The binder covered a surface of the bacterial phosphoribosylformylglycinamidine synthase subunit PurS formed by a helix, the strand beside it and nearby loops. It was a 126-residue nanobody, numbered here sequentially rather than by an antibody scheme. All structures and outcomes were computed, and none was tested experimentally.

Target: MTKVQIVVTVRKGTLDPEARTIRRALRKSGADIDDLKVGKWFEVEFPNLNKEEALKEAEKIAKNVLSNPVVHQCIIKES

Starting binder: QVQLVESGGGLVQAGGSLRLSCAASGRTLSDLSVGWFRQAQGKEREFVATINNDGGSTYYTNSVKGRFTISRDDATNTVYLQMNSLKPEDTAIYYCAATESIIVTDDPDEDIFEYWGQGTQVTVSS

The two are predicted to dock like this:
């Protein structure tokens, strides 16, 4: 059993209405922030892959299923 | 705390080569994914190349593919950028950057990187 964490965020320069709405709300509440980014965290469990195999498969999943390379960027976090 | 120091920049004629080095202190680079970014005068800093800590997978921006090679030497705790067939448009300050994460995207934004060097100037004359 190998678990891999994948984080997907919106690329710099791409509009993210959710982030904009939250930033506006935070500033209205008095928070002194420069910026806020929003992303999705995924944890994928692989029953039969070792660490190296799981990382390669997670890369494929991140690129092909979890993100759109035009608007997103992805990283894998090792736990 | 990680400190990154770039070296190897300088003035070179078009068609020439340079090798940039990024040396780390405070932590081993084998635990980090490392990238190079560059910033030409008056322009935004742009991605050049990365090498991950997952066995060394690499990504390059299209304008440098086939000309630049990123590599790591864990014994010396150093990452290199070999730049061949240099063009005047490669003139920029080159920055080394690092993160604990594995980078999956071909053209990552700089905000993925947690640690940054001070930069080294590369000037390519015609």
């Amino acid at each position: 059993m190998t678990k891999v964490q994948i984080v997907v965020t919106v690329r710099k320069g791409t509009l993210d209405p959710e982030a904009r709405t939250i930033r506006r709300a935070l500033r209205k509440s008095g928070a002194d922030i420069d910026d806020l980014k929003v992303g999705k965290w995924f944890e994928v469990e692989f029953p039969n892959l070792n660490k190296e195999e799981a990382l390669k498969e997670a890369e494929k999943i991140a690129k092909n299923v979890l993100s759109n390379p035009v608007v997103h960027q992805c990283i894998i976090k090792e736990s | 705390q990680v400190q990154l120091v770039e070296s190897g920049g300088g003035l070179v004629q078009a068609g020439g080569s340079l090798r940039l080095s990024c040396a780390a202190s405070g932590r081993t680079l084998s635990d980090l994914s490392v990238g190079w970014f560059r910033q030409a005068q008056g322009k935004e800093r742009e991605f050049v190349a990365t090498i991950n800590n997952d066995g060394g997978s690499t990504y390059y921006t299209n304008s440098v593919k086939g000309r630049f090679t990123i590599s790591r030497d864990d014994a010396t705790n150093t990452v290199y950028l070999q730049m061949n067939s240099l063009k005047p448009e490669d003139t920029a300050i080159y920055y080394c950057a690092a993160t604990e994460s594995i980078i999956v995207t071909d053209d990552p934004d700089e905000d993925i990187f947690e640690y940054w060097g001070q930069g080294t100037q590369v000037t390519v004359s015609s």

Initially, the binder's CDR3 lay along the target strand, with I102 and V104 forming backbone hydrogen bonds to target I76 and C74. Its aspartates reached target loop residues R11, K12 and K37, while CDR2 faced target E59 on the helix.

Round 1 combined the CDR3 swaps S101->P, V104->L and D109->F, which rendered the binder far less potent in the prediction. No reliable pose emerged. S101 had rested on target I75, V104 had bridged helix and strand, and D109 had hydrogen-bonded to target K12 and Q73. Proline restricts the backbone and phenylalanine lacks aspartate's hydrogen-bonding group, but no single cause was isolated.

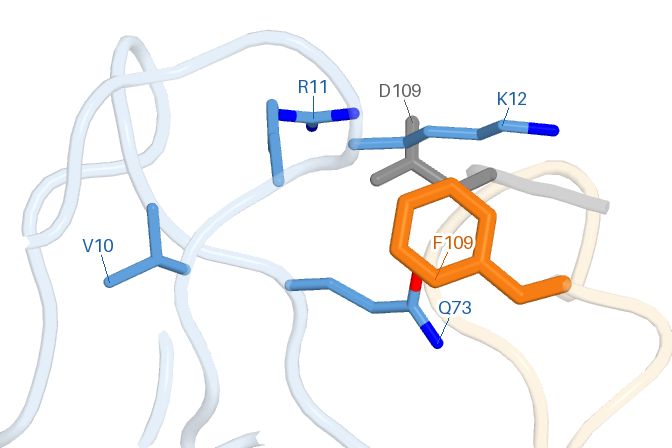
D109->F near target R11, K12 and Q73, with the old side chain gray, the new one orange and target residues blue. The close-ups each come from a single predicted structure, whose polar contacts are dashed; the description keeps to bonds found in a majority of the models.

In round 2, with V104->I, D107->T, E110->R and I112->Y, predicted binding deteriorated. I104 lost the backbone bond to target C74 and the contact with K63. T107 bonded to target R11 and Y112 to target T9 and Q73, while R110 found no lasting partner. These bonds apparently did not offset the weaker strand pairing and the bonds lost by binder D109 and D111.

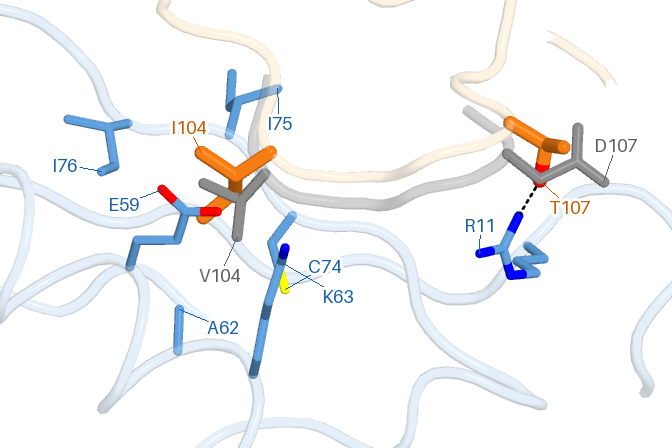
V104->I and D107->T with target R11, E59, K63 and C74 to I76.

With I103->V in place in round 3, the binder appeared to match the running best in the model. Either side chain only grazed target C74 and I75, suggesting that the deleted methyl group contributed little. The starting design was retained.

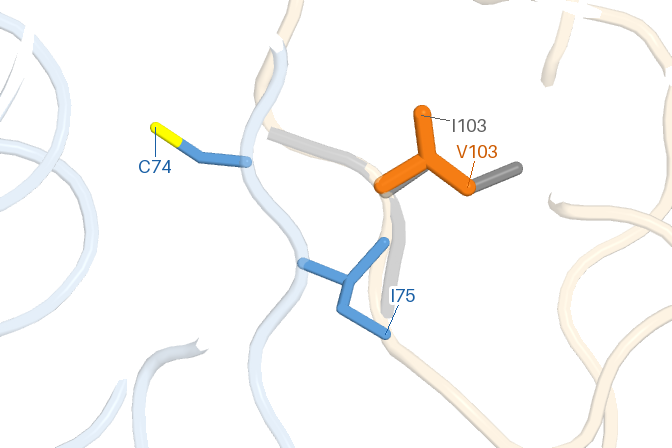
I103->V beside target C74 and I75.

Round 4 introduced N52->H, G55->I, T105->S and P108->A, a set predicted to enhance affinity. In CDR2, I55 packed against target L55 and E59, where glycine had made no stable contact, and binder S57 gained a hydrogen bond to E59. S105 preserved the bond to the target C74 backbone, while H52 and A108 contributed little contact. Added helix coverage was a plausible, unisolated explanation. This design became the running best.

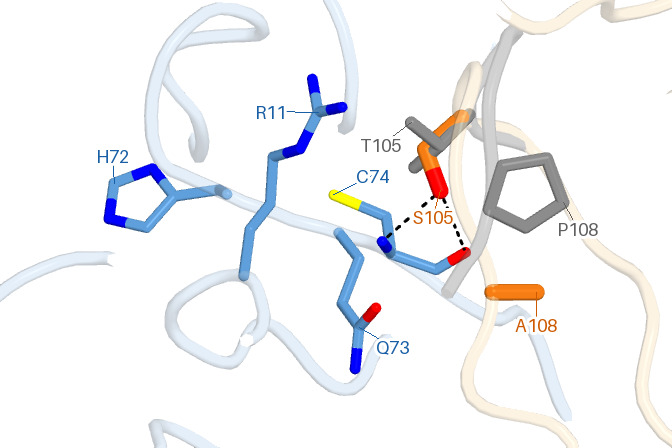
T105->S and P108->A near target R11, H72, Q73 and C74.

When Y59->F was made in round 5, the binder was predicted to bind worse. The CDR2 ring still lay against target K63, but its hydrogen bond to target E59 disappeared. Since only a hydroxyl was removed, that bond probably mattered.

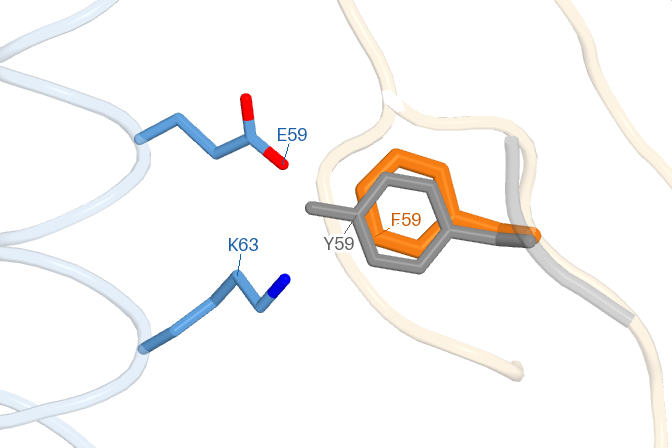
Y59->F beside target E59 and K63.

In round 6, D54->G, I55->T, G56->D and Y59->F severely undermined the modelled interaction. G54 no longer touched target L55, and the smaller T55 kept L55 but lost E59. Both the G56 backbone and the Y59 hydroxyl had bonded to target E59, and neither replacement did. Stripping partners from this glutamate while placing an acid nearby was probably costly.

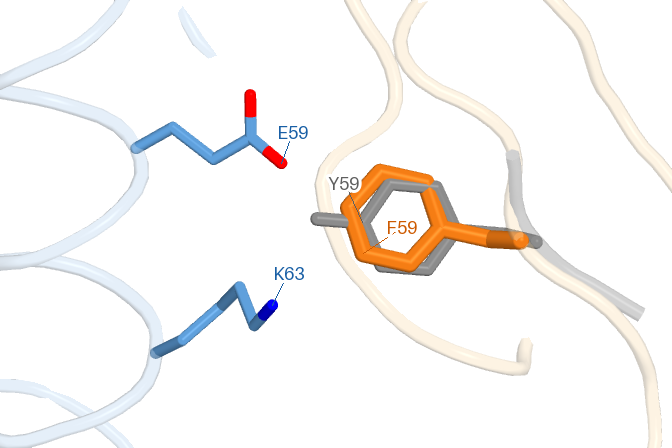
Y59->F with target E59 and K63.

Round 7 tested I102->L, which made the binder more potent in the prediction. Leucine kept the backbone pairing with target I76 but packed on E59 instead of L55. Binder I55 moved onto target E52 and K56, D31 formed a salt bridge with target K51, and D54 lost its unfavorable proximity to target E78. Moving the side-chain branch outward may have let the loops settle better against the helix. The swap was carried forward.

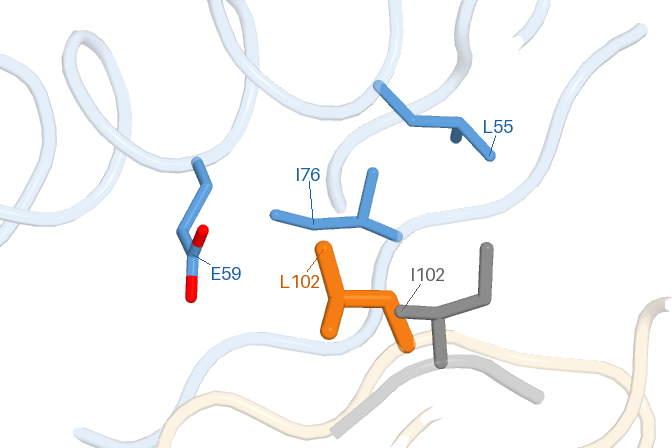
I102->L among target L55, E59 and I76.

In round 8, with D31->W, S57->N, E100->Q and A108->S, computed binding fell sharply. The complex could not be placed with confidence. D31 and E100 had formed salt bridges with target K51 and K77, which neutral replacements cannot do, and S57 had bonded to target E59. A108 had been peripheral. The individual costs remained unresolved.

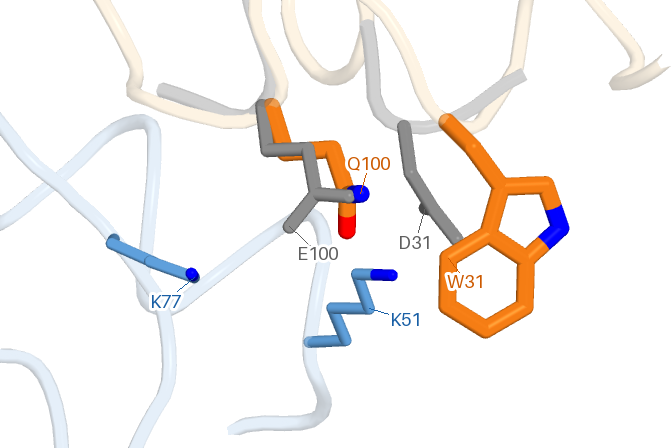
D31->W and E100->Q near target K51 and K77, with the variant laid onto the earlier pose.

With D107->N in round 9, the binder was predicted to perform about as well as the running best. The aspartate had only brushed target R11, K12 and Q73, whereas asparagine bonded to the K12 backbone. Charge seemed dispensable at this CDR3 position, and the swap was not kept.

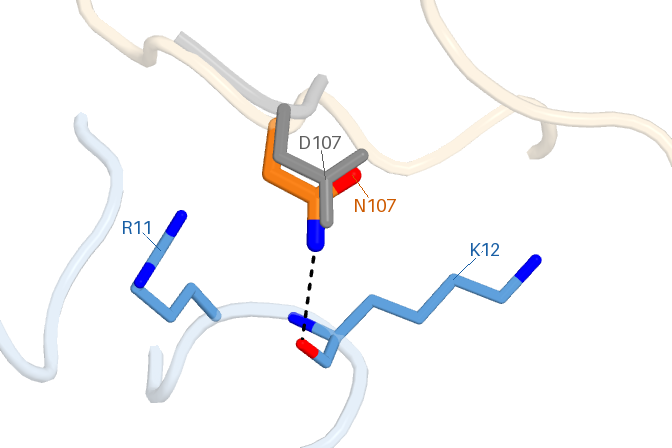
D107->N beside target R11 and K12.

Round 10 tested S57->G, which greatly reduced predicted affinity. The hydrogen bond to target E59 vanished and the pose shifted, separating binder D31 from target K51 and I55 from target E52. The serine hydroxyl probably helped position CDR2, although glycine's flexibility could also have contributed.

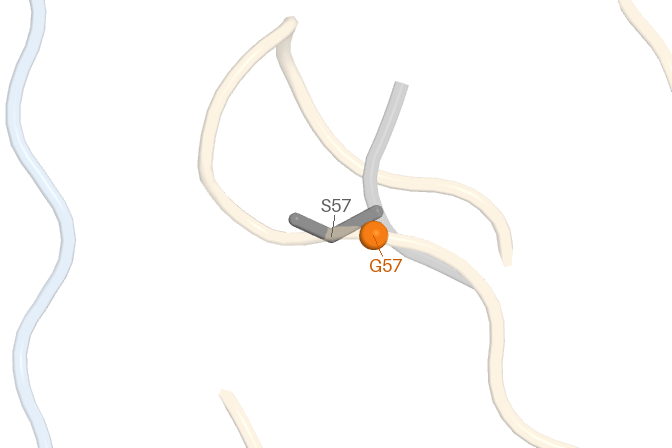
S57->G, with the old binder laid onto the new pose and no target residue close enough to draw.

When D31->Y, S57->A and A108->G were made in round 11, the binder was expected to bind much worse. It adopted a different pose, with Y31 on target R11 instead of K51, A57 grazing target I75 instead of bonding to E59, and G108 out of contact. This again suggested an anchoring role for S57, though the other swaps confounded it.

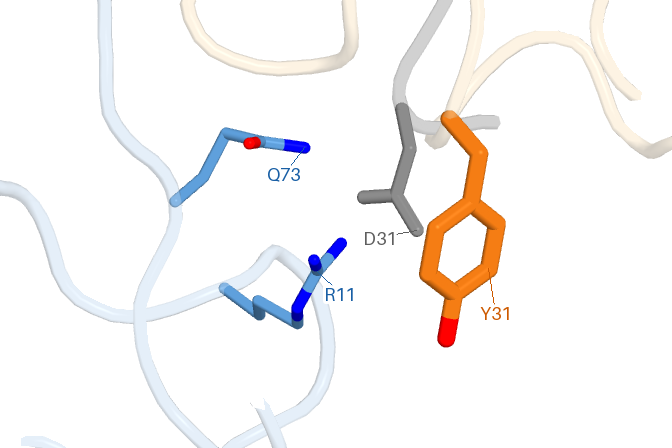
D31->Y with target R11 and Q73, the old binder laid onto the new pose.

In round 12, D31->E, A108->L and I112->N greatly weakened the computed interaction, leaving no dependable pose. E31 retained the charge that had paired with target K51 but lengthened the side chain. L108 added bulk near target Q73, and N112 replaced a hydrophobic partner of target I75 with a polar one. Any of these could have contributed.

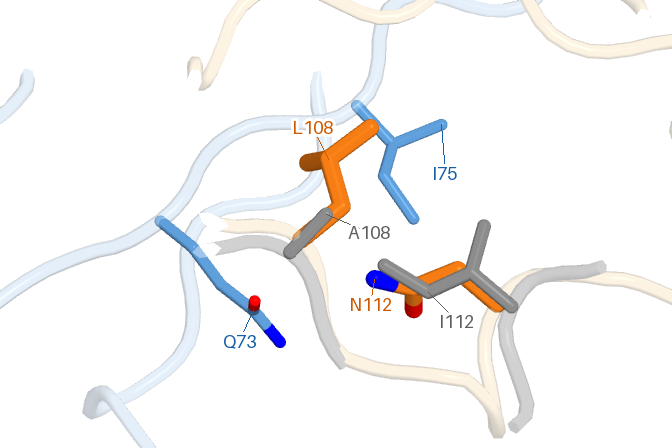
I112->N and A108->L near target Q73 and I75.

Round 13 combined L29->V, D54->I and I103->V, rendering the binder more potent in the prediction. I54 packed on target K51 and E52, which aspartate had scarcely reached. Binder S30 gained a hydrogen bond to K51, D31 traded its salt bridge for packing, and S101 met target K77. V29 made no steady contact, and V103 gave up packing on target I75. Replacing an acid near E52 with a hydrophobic group was the likeliest benefit, although it was not tested alone. This became the running best.

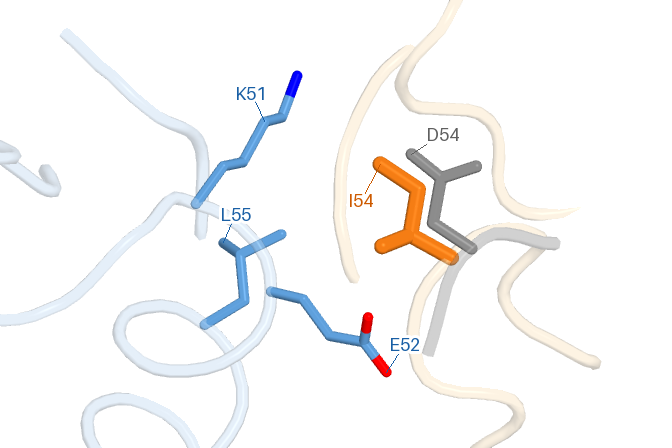
D54->I beside target K51, E52 and L55.

In round 14, with S30->T, H52->T, S101->N and L102->R, predicted binding declined steeply. R102 kept the backbone pairing with target I76 and added L55, N101 added target I75, and T52 remained marginal. However, T30 lost the bond to target K51, and binder D31 and I54 also disengaged there. The gains apparently could not compensate for releasing this end of the helix.

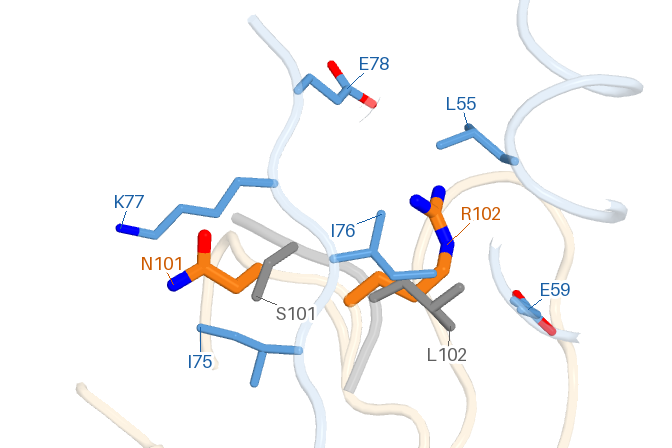
L102->R and S101->N near target L55, E59, I75, I76 and K77.

With Y59->F, L102->E and D111->I in round 15, the modelled binder fell far short of the running best. No convincing pose was obtained. The swaps removed the hydroxyl that had bonded to target E59, put an acid where leucine had packed on that same glutamate, and eliminated the charge paired with target K37. Only Y59->F had been shown to be unfavorable alone.

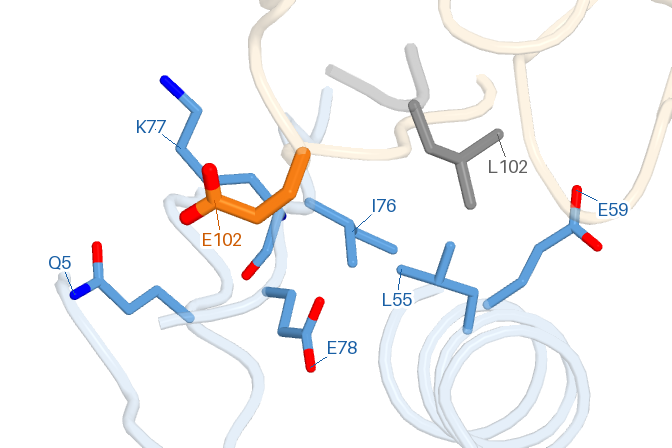
L102->E near target L55, E59, I76 and E78, with the variant laid onto the earlier pose.

Round 16 tested I55->Y, which lowered predicted affinity by a large margin. Tyrosine retained packing on target E52, L55 and K56 and added hydrogen bonds to E59 and the L55 backbone. Yet binder S30 and D31 lost target K51, and S101 lost target K77. The larger ring may have displaced the neighboring loops, which its favorable local contacts would not reveal.

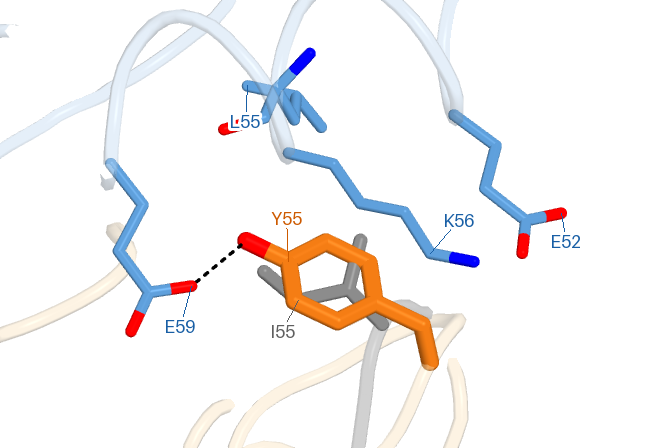
I55->Y among target E52, L55, K56 and E59.

The best design overall came from round 13 and carried L29->V, N52->H, D54->I, G55->I, I102->L, I103->V, T105->S and P108->A. Its modelled interface was confident, and it was predicted to bind far better than the start.

Final binder: QVQLVESGGGLVQAGGSLRLSCAASGRTVSDLSVGWFRQAQGKEREFVATIHNIIGSTYYTNSVKGRFTISRDDATNTVYLQMNSLKPEDTAIYYCAATESLVVSDDADEDIFEYWGQGTQVTVSS

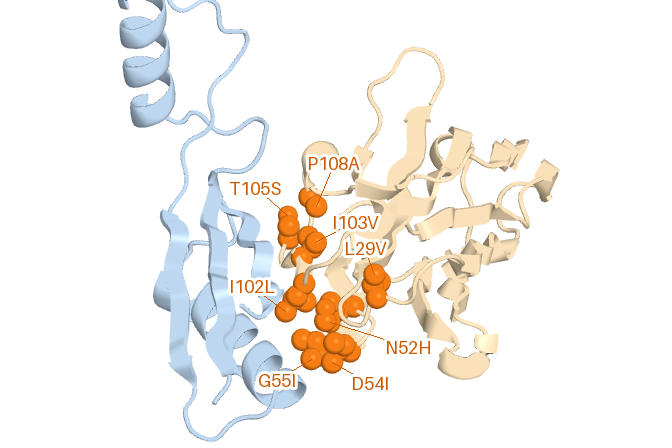
The final complex, with the target pale blue, the binder pale orange and side chains that differ from the start as orange spheres.

The predictions favored a binder that paired with the target strand while covering the adjacent helix. In CDR3, this meant leucine at 102 and valine at 104, with backbone bonds to target I76 and C74. In CDR2, it meant the hydroxyls of S57 and Y59 directed at target E59, and aliphatic side chains at 54 and 55 against target K51, E52, L55 and K56. Less directly supported were binder S30 at target K51, D109 and D111 near target K12 and K37, and I112 on target I75. Binder positions 103 and 107 tolerated conservative swaps. The predictions disfavored removing either hydroxyl partner of E59 or placing tyrosine at 55, and, within combined swaps, charge at 102 or extra bulk at 104. New local contacts were generally not favored when they came at the cost of strand pairing or contact with target K51.